# Mutating an antibody Fv against an ESX-1 secretion-associated protein

The target is an ESX-1 secretion-associated protein from Gryllotalpicola.

Target sequence: MTEEDGPRGIVTDADTAYEAIRAINHATIWSGGIPAPTIYSVLGNLKTAIGFGTEQALGQLADRLVDSLDEYDVIEDSGGNPAESVAAAVDHLRAAAALAGQIGNHVSAAQNAIAGQGHRGRIDAGRS

Starting Fv, numbered sequentially along each chain: VH: EVKLLESGPGLVQPSQTLSLTCTVSGFSLTKNEVSWVRQPPGKGLEWIAAIDEDGNAYYNSALKSRLSINRDTSKSQVFLKMNSLQTEDTAIYFCTRLDAFEPLDYWGPGTMVTVSS VL: DIQMTQSPPSLSASLGDKVTITCQASQDVYIAVAWYQQKPGKAPRQLIRYASELVLGTPSRFSGSGSGRDFSFSISNVASEDIASYYCLQIYRGLTFGAGTKLEIK

Predicted starting complex, target first:
């Protein structure tokens, strides 16, 4: 496996996506309530990043994996059939892409539901 | 290769302040969280404190008034202080990495702290 | 604060048995539960994340299930190397361990 195969940086880009979700989960383990304007901004990015944008990305990766069978001398460790393995992976990638589209739909609907909400600051809980 | 290693005084007297150091390698404190977990002899695990990748501190509510957690990111070290030690603070103290996807995935070997007069 | 009520506190099993340990959360923690094994004198080892996902290196005889507030951890075909204490942990809001379960083999 070499870093020269395929578009440069997409492995690093996947690592960056992994780290971004990890950071959201780290922050929300410790947070209190998060007001709607902040959630609205987060959902705006997530509907594309994990929804509609991921739908496109998974479809493209599936197609590029199919293309690789004609562009590389592909072998498998156990003597398996690369075309069968790729077909199985593509079936799952296309199903995952459709689910990401549904994620996009639901995150978009959630964002829209709170679009008119704001706040006037924290409720005063006193000094303790 | 992720590693964590605790160091501390071993034996301390009641009412004194415990100071523990966790030295980490194989990951950055600015991208990862570290927790302290203790275990009294023969008893269960108790989470006591964490420090996040921004340096914010979080504490077990029952112990919060006695605890302080800090770090030095340039030395890859996390520090725990506990004031007003009592004999029931006798425990093995572990530092461990907190990851949201693989929580507490790497642990140090622990350091025994005995609080005895 | 979220409490994790783990039971039983101890178990005695024969080799080859199936054993089950439970944890109940005081609030909804969705799937944010992990399970740990601690052998005597050792640091804990993560076995399961997200209630049911075995981490790399966890033998397939271990399993976890549950969501919301009720979680189960099982060992099928118990072996002598499974003598340990087992702990659940929630990480949905702060961190809380269950009290632990000691497993002994008869």
């Amino acid at each position: 496996m070499t870093e020269e195969d395929g578009p440069r940086g997409i492995v690093t880009d996947a690592d960056t996506a992994y780290e971004a979700i990890r950071a959201i989960n780290h922050a929300t383990i410790w947070s209190g309530g998060i007001p709607a304007p902040t959630i609205y901004s987060v959902l705006g990015n997530l509907k594309t990043a994990i929804g509609f944008g991921t739908e496109q990305a998974l479809g493209q990766l599936a197609d590029r994996l199919v293309d690789s069978l004609d562009e590389y001398d592909v072998i498998e460790d156990s003597g398996g059939n690369p075309a069968e393995s790729v077909a199985a992976a593509v079936d799952h990638l296309r199903a995952a892409a459709a689910l990401a589209g549904q994620i996009g739909n639901h995150v978009s609907a959630a964002q829209n539901a709170i679009a008119g909400q704001g706040h006037r600051g924290r409720i005063d809980a006193g000094r303790s | 290769e992720v590693k964590l290693l605790e160091s501390g005084p071993g034996l301390v007297q009641p009412s004194q302040t415990l100071s523990l150091t966790c030295t980490v390698s194989g990951f950055s404190l600015t991208k990862n969280e570290v927790s302290w977990v203790r275990q009294p002899p023969g008893k269960g695990l108790e989470w006591i404190a964490a420090i996040d990748e921004d340096g914010n501190a979080y504490y077990n509510s029952a112990l919060k008034s006695r605890l302080s957690i800090n770090r030095d990111t340039s030395k890859s070290q996390v520090f725990l202080k506990m004031n007003s030690l009592q004999t029931e603070d006798t425990a093995i103290y572990f530092c461990t990495r907190l990851d949201a996807f693989e929580p507490l995935d790497y642990w140090g070997p622990g350091t025994m702290v005995t609080v005895s007069s | 604060d979220i409490q994790m009520t783990q039971s039983p506190p101890s178990l005695s099993a024969s080799l080859g048995d199936k054993v089950t340990i439970t944890c109940q959360a005081s609030q909804d923690v969705y799937i944010a539960v992990a399970w740990y094994q601690q052998k005597p004198g050792k640091a804990p080892r993560q076995l399961i994340r997200y209630a049911s996902e075995l981490v790399l290196g966890t033998p397939s005889r271990f399993s976890g299930s549950g969501s919301g507030r009720d979680f189960s951890f099982s060992i099928s075909n118990v072996a002598s190397e499974d003598i340990a204490s087992y702990y659940c942990l929630q990480i949905y809001r702060g961190l809380t361990f269950g009290a632990g379960t000691k497993l002994e083999i008869k």

All structures and outcomes here were computed, so statements about binding describe predicted interface quality with no experiment behind them.

## The heavy chain at target R22 and W30

The first mutant was heavy-chain E33S+D99G. E33, in CDR-H1, had rested against target H26 and hydrogen-bonded to target W30, while D99, in CDR-H3, had lain against target R22 in a salt bridge. Compared with the starting design, the mutant was predicted to be the weaker binder. No reliable docked structure emerged. Shortening both side chains probably removed too much support, though neither mutation could be blamed separately. The starting design stayed as the template, meaning the best design so far.

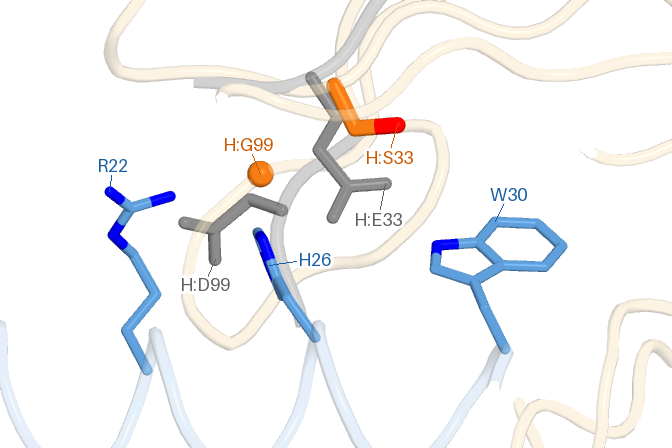
Heavy-chain E33S+D99G near target R22, H26 and W30, with old side chains in gray, new ones in orange and target residues in blue. Throughout, dashed lines are the polar contacts of just the one model drawn; the text goes by what most predictions agree on, which may be fewer bonds.

Next came heavy-chain Y58H + light-chain Y30F. Y58, in CDR-H2, had leaned on target W30, whereas Y30, in CDR-L1, had no consistent target contact. Predicted engagement with the target intensified, and the pair became the new template. H58 still met W30, and F30 stayed out of the interface. The contacts did not explain the gain or show which mutation supplied it.

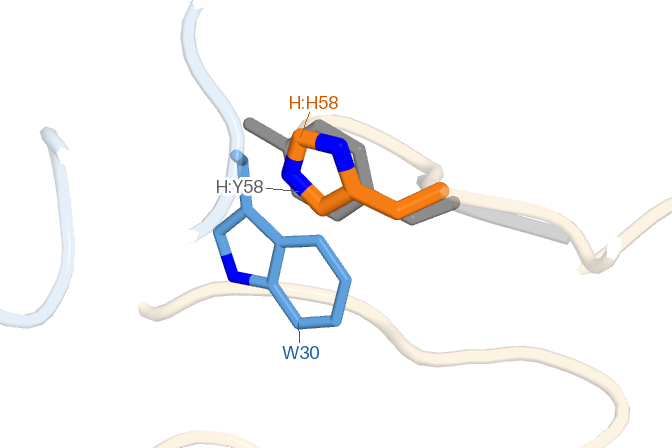
Heavy-chain Y58H beside target W30.

Heavy-chain H58Y+F101L involved the histidine against target W30 and a CDR-H3 phenylalanine that had covered target Y18, I21 and R22. Computed binding strength shrank sharply, and the pair was dropped. The model could not place this Fv with confidence. Since tyrosine at 58 had allowed docking in the starting design, F101L was the likelier cause, though it was never tested alone. Leucine may be too small to replace a ring across that stretch of helix.

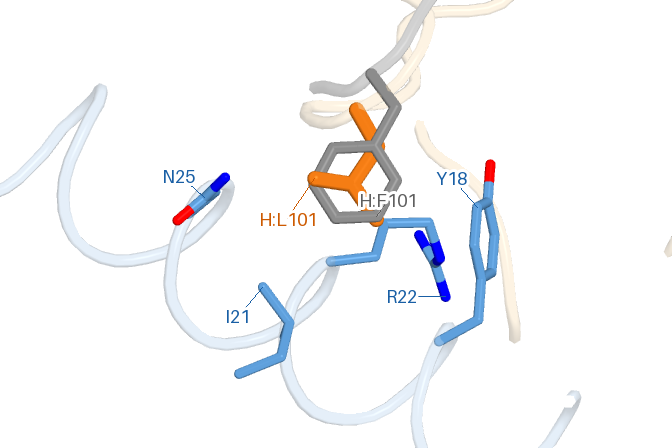
Heavy-chain F101L with target Y18, I21, R22 and N25.

Heavy-chain H58M, built from the same template, replaced only the ring facing target W30. It was the weaker binder in the prediction and was set aside. Methionine still reached W30, so contact alone was apparently not enough. A flexible chain may fit the flat indole less well than a rigid ring does.

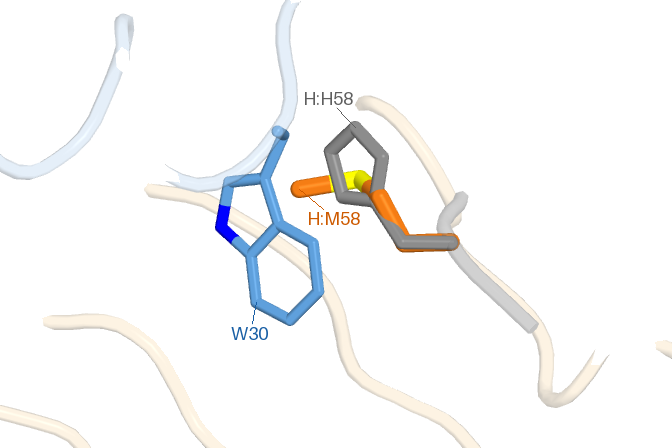
Heavy-chain H58M next to target W30.

## The light chain at target I29 and N25

Light-chain I91R changed a CDR-L3 isoleucine that had sat against target I29. Modelled engagement faded, so I91 was kept. The arginine still touched I29, but light-chain L95 lost target W30 and heavy-chain N32 lost its hydrogen bond to target R22. A long, charged side chain on this hydrophobic patch may have shifted the whole Fv.

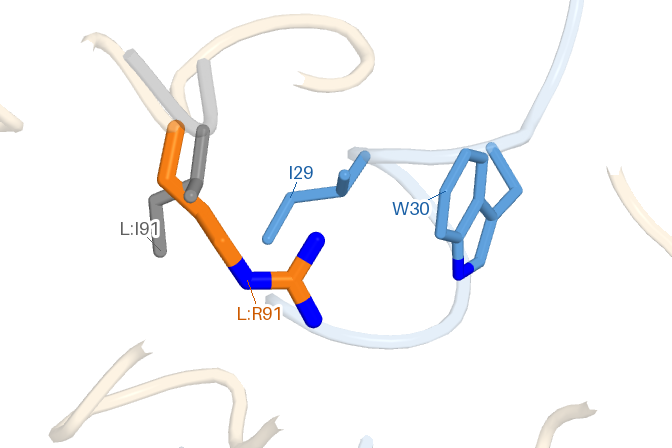
Light-chain I91R with target I29 and W30.

Light-chain Y50Q altered a CDR-L2 tyrosine that had only grazed target N25. Predicted binding strength persisted at about the same level, and the template was unchanged. Glutamine made no lasting target contact, and heavy-chain E53 no longer nestled against target H26. Neither of the lost contacts seemed to contribute much.

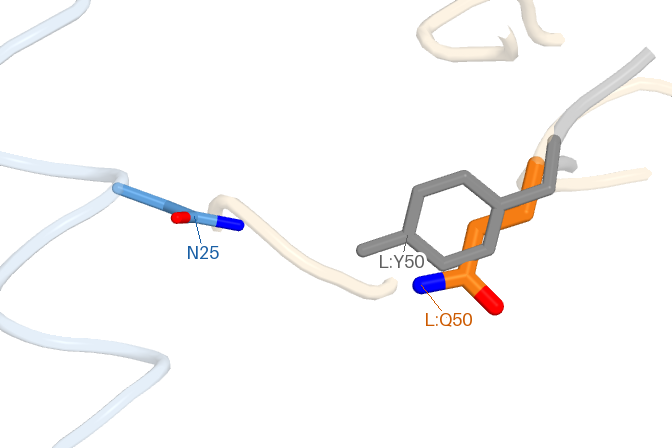
Light-chain Y50Q near target N25.

## CDR-H3 and CDR-H2

Heavy-chain D99L replaced the aspartate that lay against target R22 and paired with its charge. The mutant was predicted to be by far the weaker binder and was discarded. It yielded no dependable complex. Leucine has roughly the shape of aspartate but no charge, which pointed to the salt bridge as the important feature.

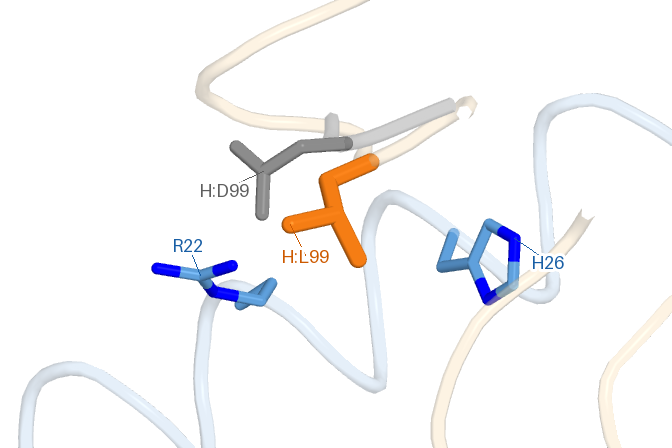
Heavy-chain D99L with target R22 and H26.

Heavy-chain A100N changed an alanine tucked against target N25 and H26, with a backbone hydrogen bond to H26. Computed engagement faded drastically, so the alanine stayed. There was no trustworthy structure to inspect. With the loop backbone so near the target helix, there was probably little room for a larger, polar side chain.

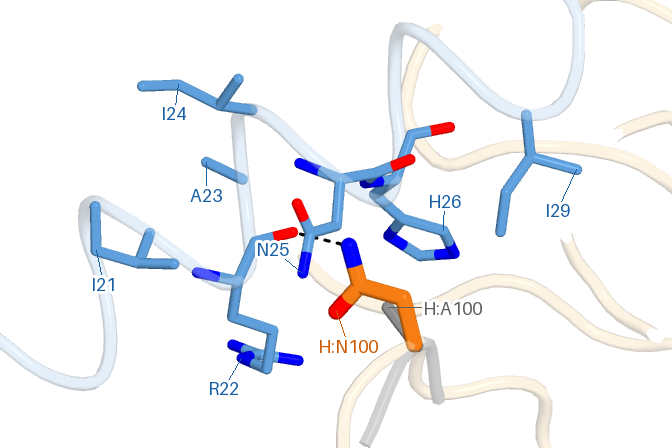
Heavy-chain A100N among target I21, R22, A23, I24, N25, H26 and I29.

Heavy-chain L98Y swapped out a leucine that had pressed on target W30. Expected binding strength shrank greatly, and the mutation was not kept. The model found no convincing way to dock it. Tryptophan often pairs well with another aromatic, but here heavy-chain W47, A50 and H58 and light-chain L95 already surrounded it, so tyrosine likely overfilled the pocket.

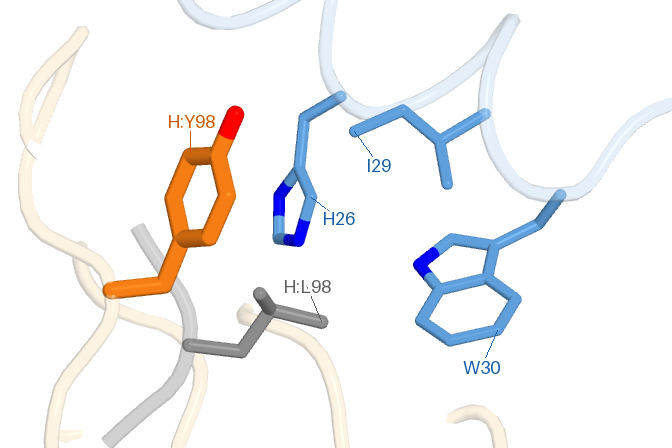
Heavy-chain L98Y with target H26, I29 and W30.

Heavy-chain H58V returned to the histidine on another side of target W30. Against the template, it was modelled as a much weaker binder, and H58 remained. Its placement on the target was too uncertain to read contacts from. Short, branched valine may offer neither the reach of methionine nor the flat face of histidine or tyrosine.

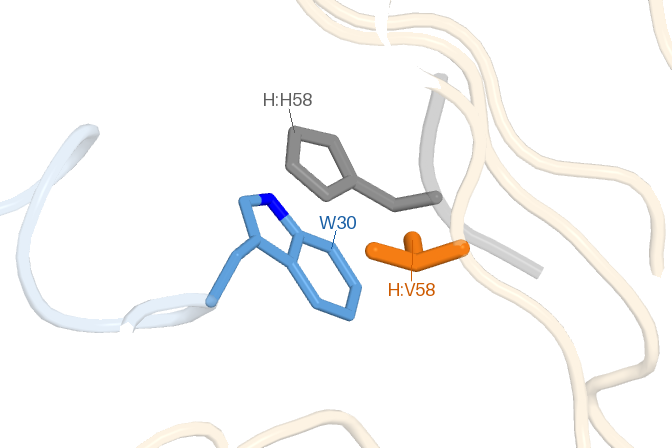
Heavy-chain H58V beside target W30.

## CDR-H1, CDR-L3 and their neighbors

Heavy-chain E33I replaced a glutamate that, in the current template, hydrogen-bonded to target H26 and W30 and also rested on H26. Predicted engagement intensified, and this mutant became the template. Isoleucine gave up the hydrogen bonds but fitted against both rings, while heavy-chain A100 lost its packing against H26. Burying a carboxylate costs it its surrounding water, so a nonpolar filler between two aromatic side chains was plausibly the better trade.

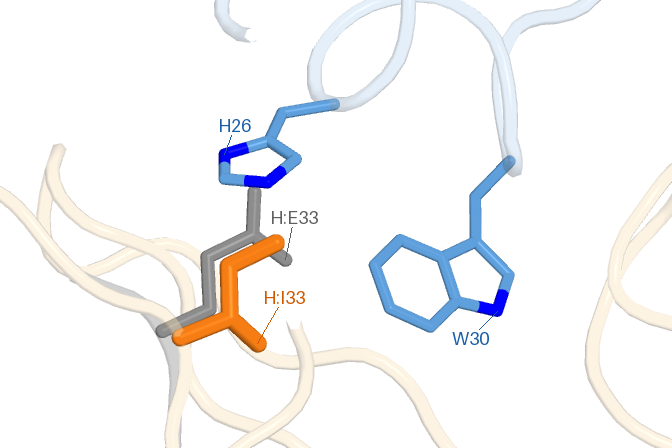
Heavy-chain E33I with target H26 and W30.

Light-chain Y92F removed the hydroxyl from a CDR-L3 tyrosine that had only brushed target I29. Computed binding strength grew, and the mutation was carried forward. F92 made light contact with target T28 as well as I29. A less polar ring might suit this edge, but such marginal contacts did not really account for the gain.

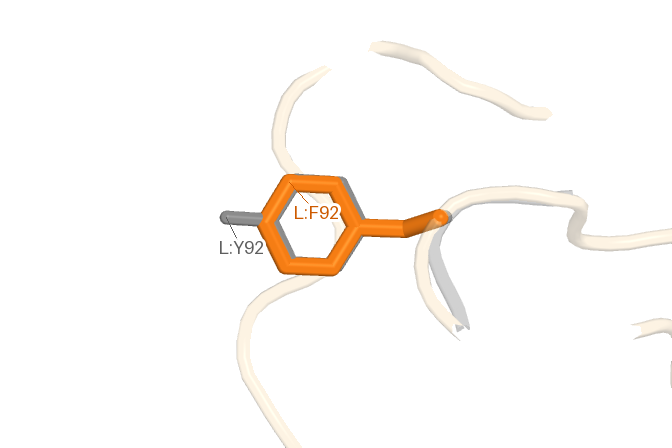
Light-chain Y92F, with no target residue close enough to be drawn.

Light-chain I91P+G94S was built on that new template, where I91 only skimmed target I29 and G94 formed a backbone-to-backbone hydrogen bond with it. This was the weaker binder by prediction, and both mutations were dropped. P91 still skimmed I29, but S94 lacked the hydrogen bond and merely grazed target W30. Heavy-chain W47 and light-chain L95 both lost W30, and heavy-chain R97 came close to the like charge of target R22. Adding proline or removing glycine restricts a backbone, so either could have reshaped the loop.

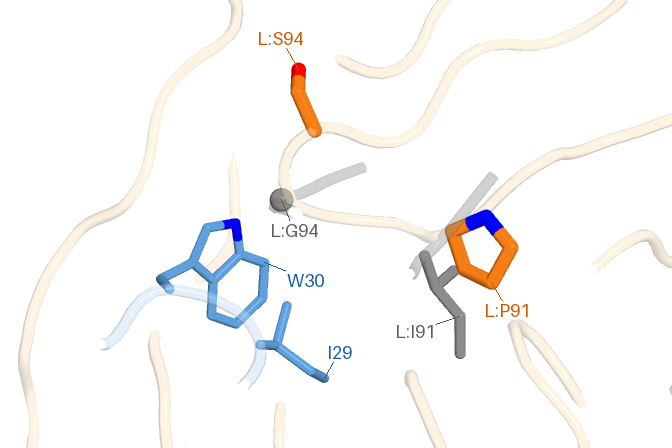
Light-chain I91P+G94S with target I29 and W30.

Heavy-chain D99L was tried again, now alongside heavy-chain I33 and light-chain F92, with D99 still salt-bridged to target R22. Modelled engagement faded, though less severely than before, and D99 was retained. This time a structure could be read. Leucine lay against R22, but the salt bridge was gone, as were the hydrogen bonds to R22 from heavy-chain N32 and the K31 backbone. The aspartate probably held the arginine in place for those partners.

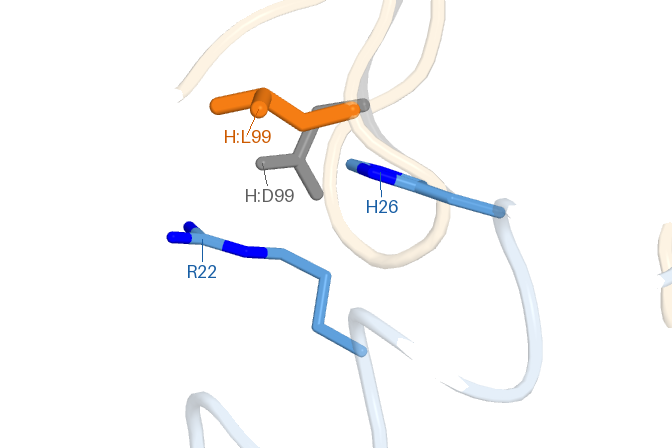
Heavy-chain D99L near target R22 and H26.

Heavy-chain N32W+H58L changed the asparagine that hydrogen-bonded to target R22 and the histidine against target W30. Predicted binding strength shrank, and the template stood. Heavy-chain W32 hardly reached R22. L58 still met the target tryptophan, but heavy-chain I33 and A50 no longer did. Both the R22 network and the W30 pocket appeared disturbed, and the loss could not be divided between the mutations.

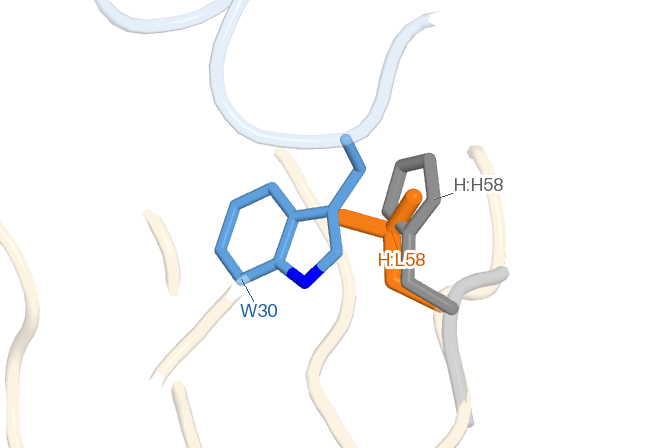
Heavy-chain H58L beside target W30.

Light-chain F92M replaced the phenylalanine that lightly touched target T28 and I29. Relative to the template, it was computed to be neither stronger nor weaker, so F92 stayed. Methionine made the same faint contacts, suggesting that this position did not need a ring.

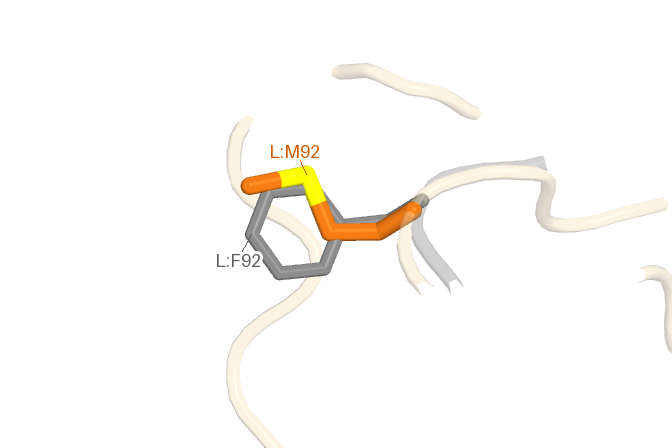
Light-chain F92M, with no target residue near enough to appear.

## The whole interface

The best design carried heavy-chain E33I+Y58H and light-chain Y30F+Y92F. It was predicted to bind far better than the starting Fv, with moderate confidence in the modelled interface.

Its sequence: VH: EVKLLESGPGLVQPSQTLSLTCTVSGFSLTKNIVSWVRQPPGKGLEWIAAIDEDGNAHYNSALKSRLSINRDTSKSQVFLKMNSLQTEDTAIYFCTRLDAFEPLDYWGPGTMVTVSS VL: DIQMTQSPPSLSASLGDKVTITCQASQDVFIAVAWYQQKPGKAPRQLIRYASELVLGTPSRFSGSGSGRDFSFSISNVASEDIASYYCLQIFRGLTFGAGTKLEIK

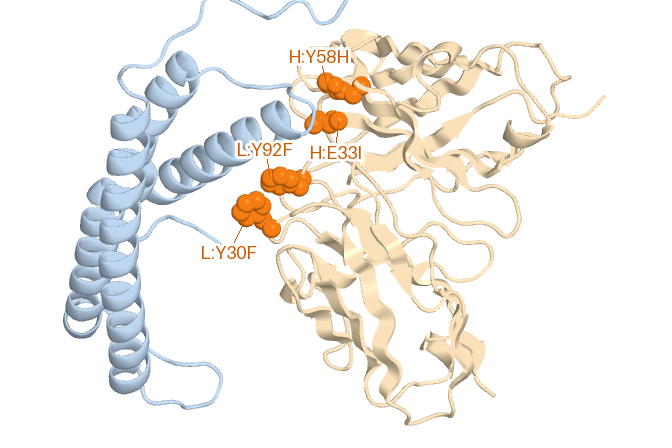
The whole final complex, with the target in pale blue, the binder in pale orange and side chains that differ from the start as orange spheres.

On this target, the predictions favored a polar network around R22 and a snug, largely nonpolar pocket around W30. Target R22 was best served by an acid at heavy-chain 99, backed by hydrogen bonds from heavy-chain N32 and the K31 backbone. The aromatic heavy-chain F101 covered target Y18, I21 and R22, and a small residue at heavy-chain 100 let the loop backbone bond to target H26, as heavy-chain E53 also did.

Around target W30, the models preferred isoleucine over glutamate at heavy-chain 33, leucine over tyrosine at 98, and a flat ring at 58, with heavy-chain W47 and A50 and light-chain L95 completing the pocket. Near target I29, they favored keeping light-chain I91 and the backbone hydrogen bond from G94, with phenylalanine or methionine at light-chain 92.

The predictions argued against neutralizing heavy-chain 99, enlarging 98 or 100, putting a non-aromatic side chain at 58 and placing a positive charge at light-chain 91. Shrinking heavy-chain F101 and constraining the CDR-L3 backbone also looked risky, although that evidence came only from paired mutations.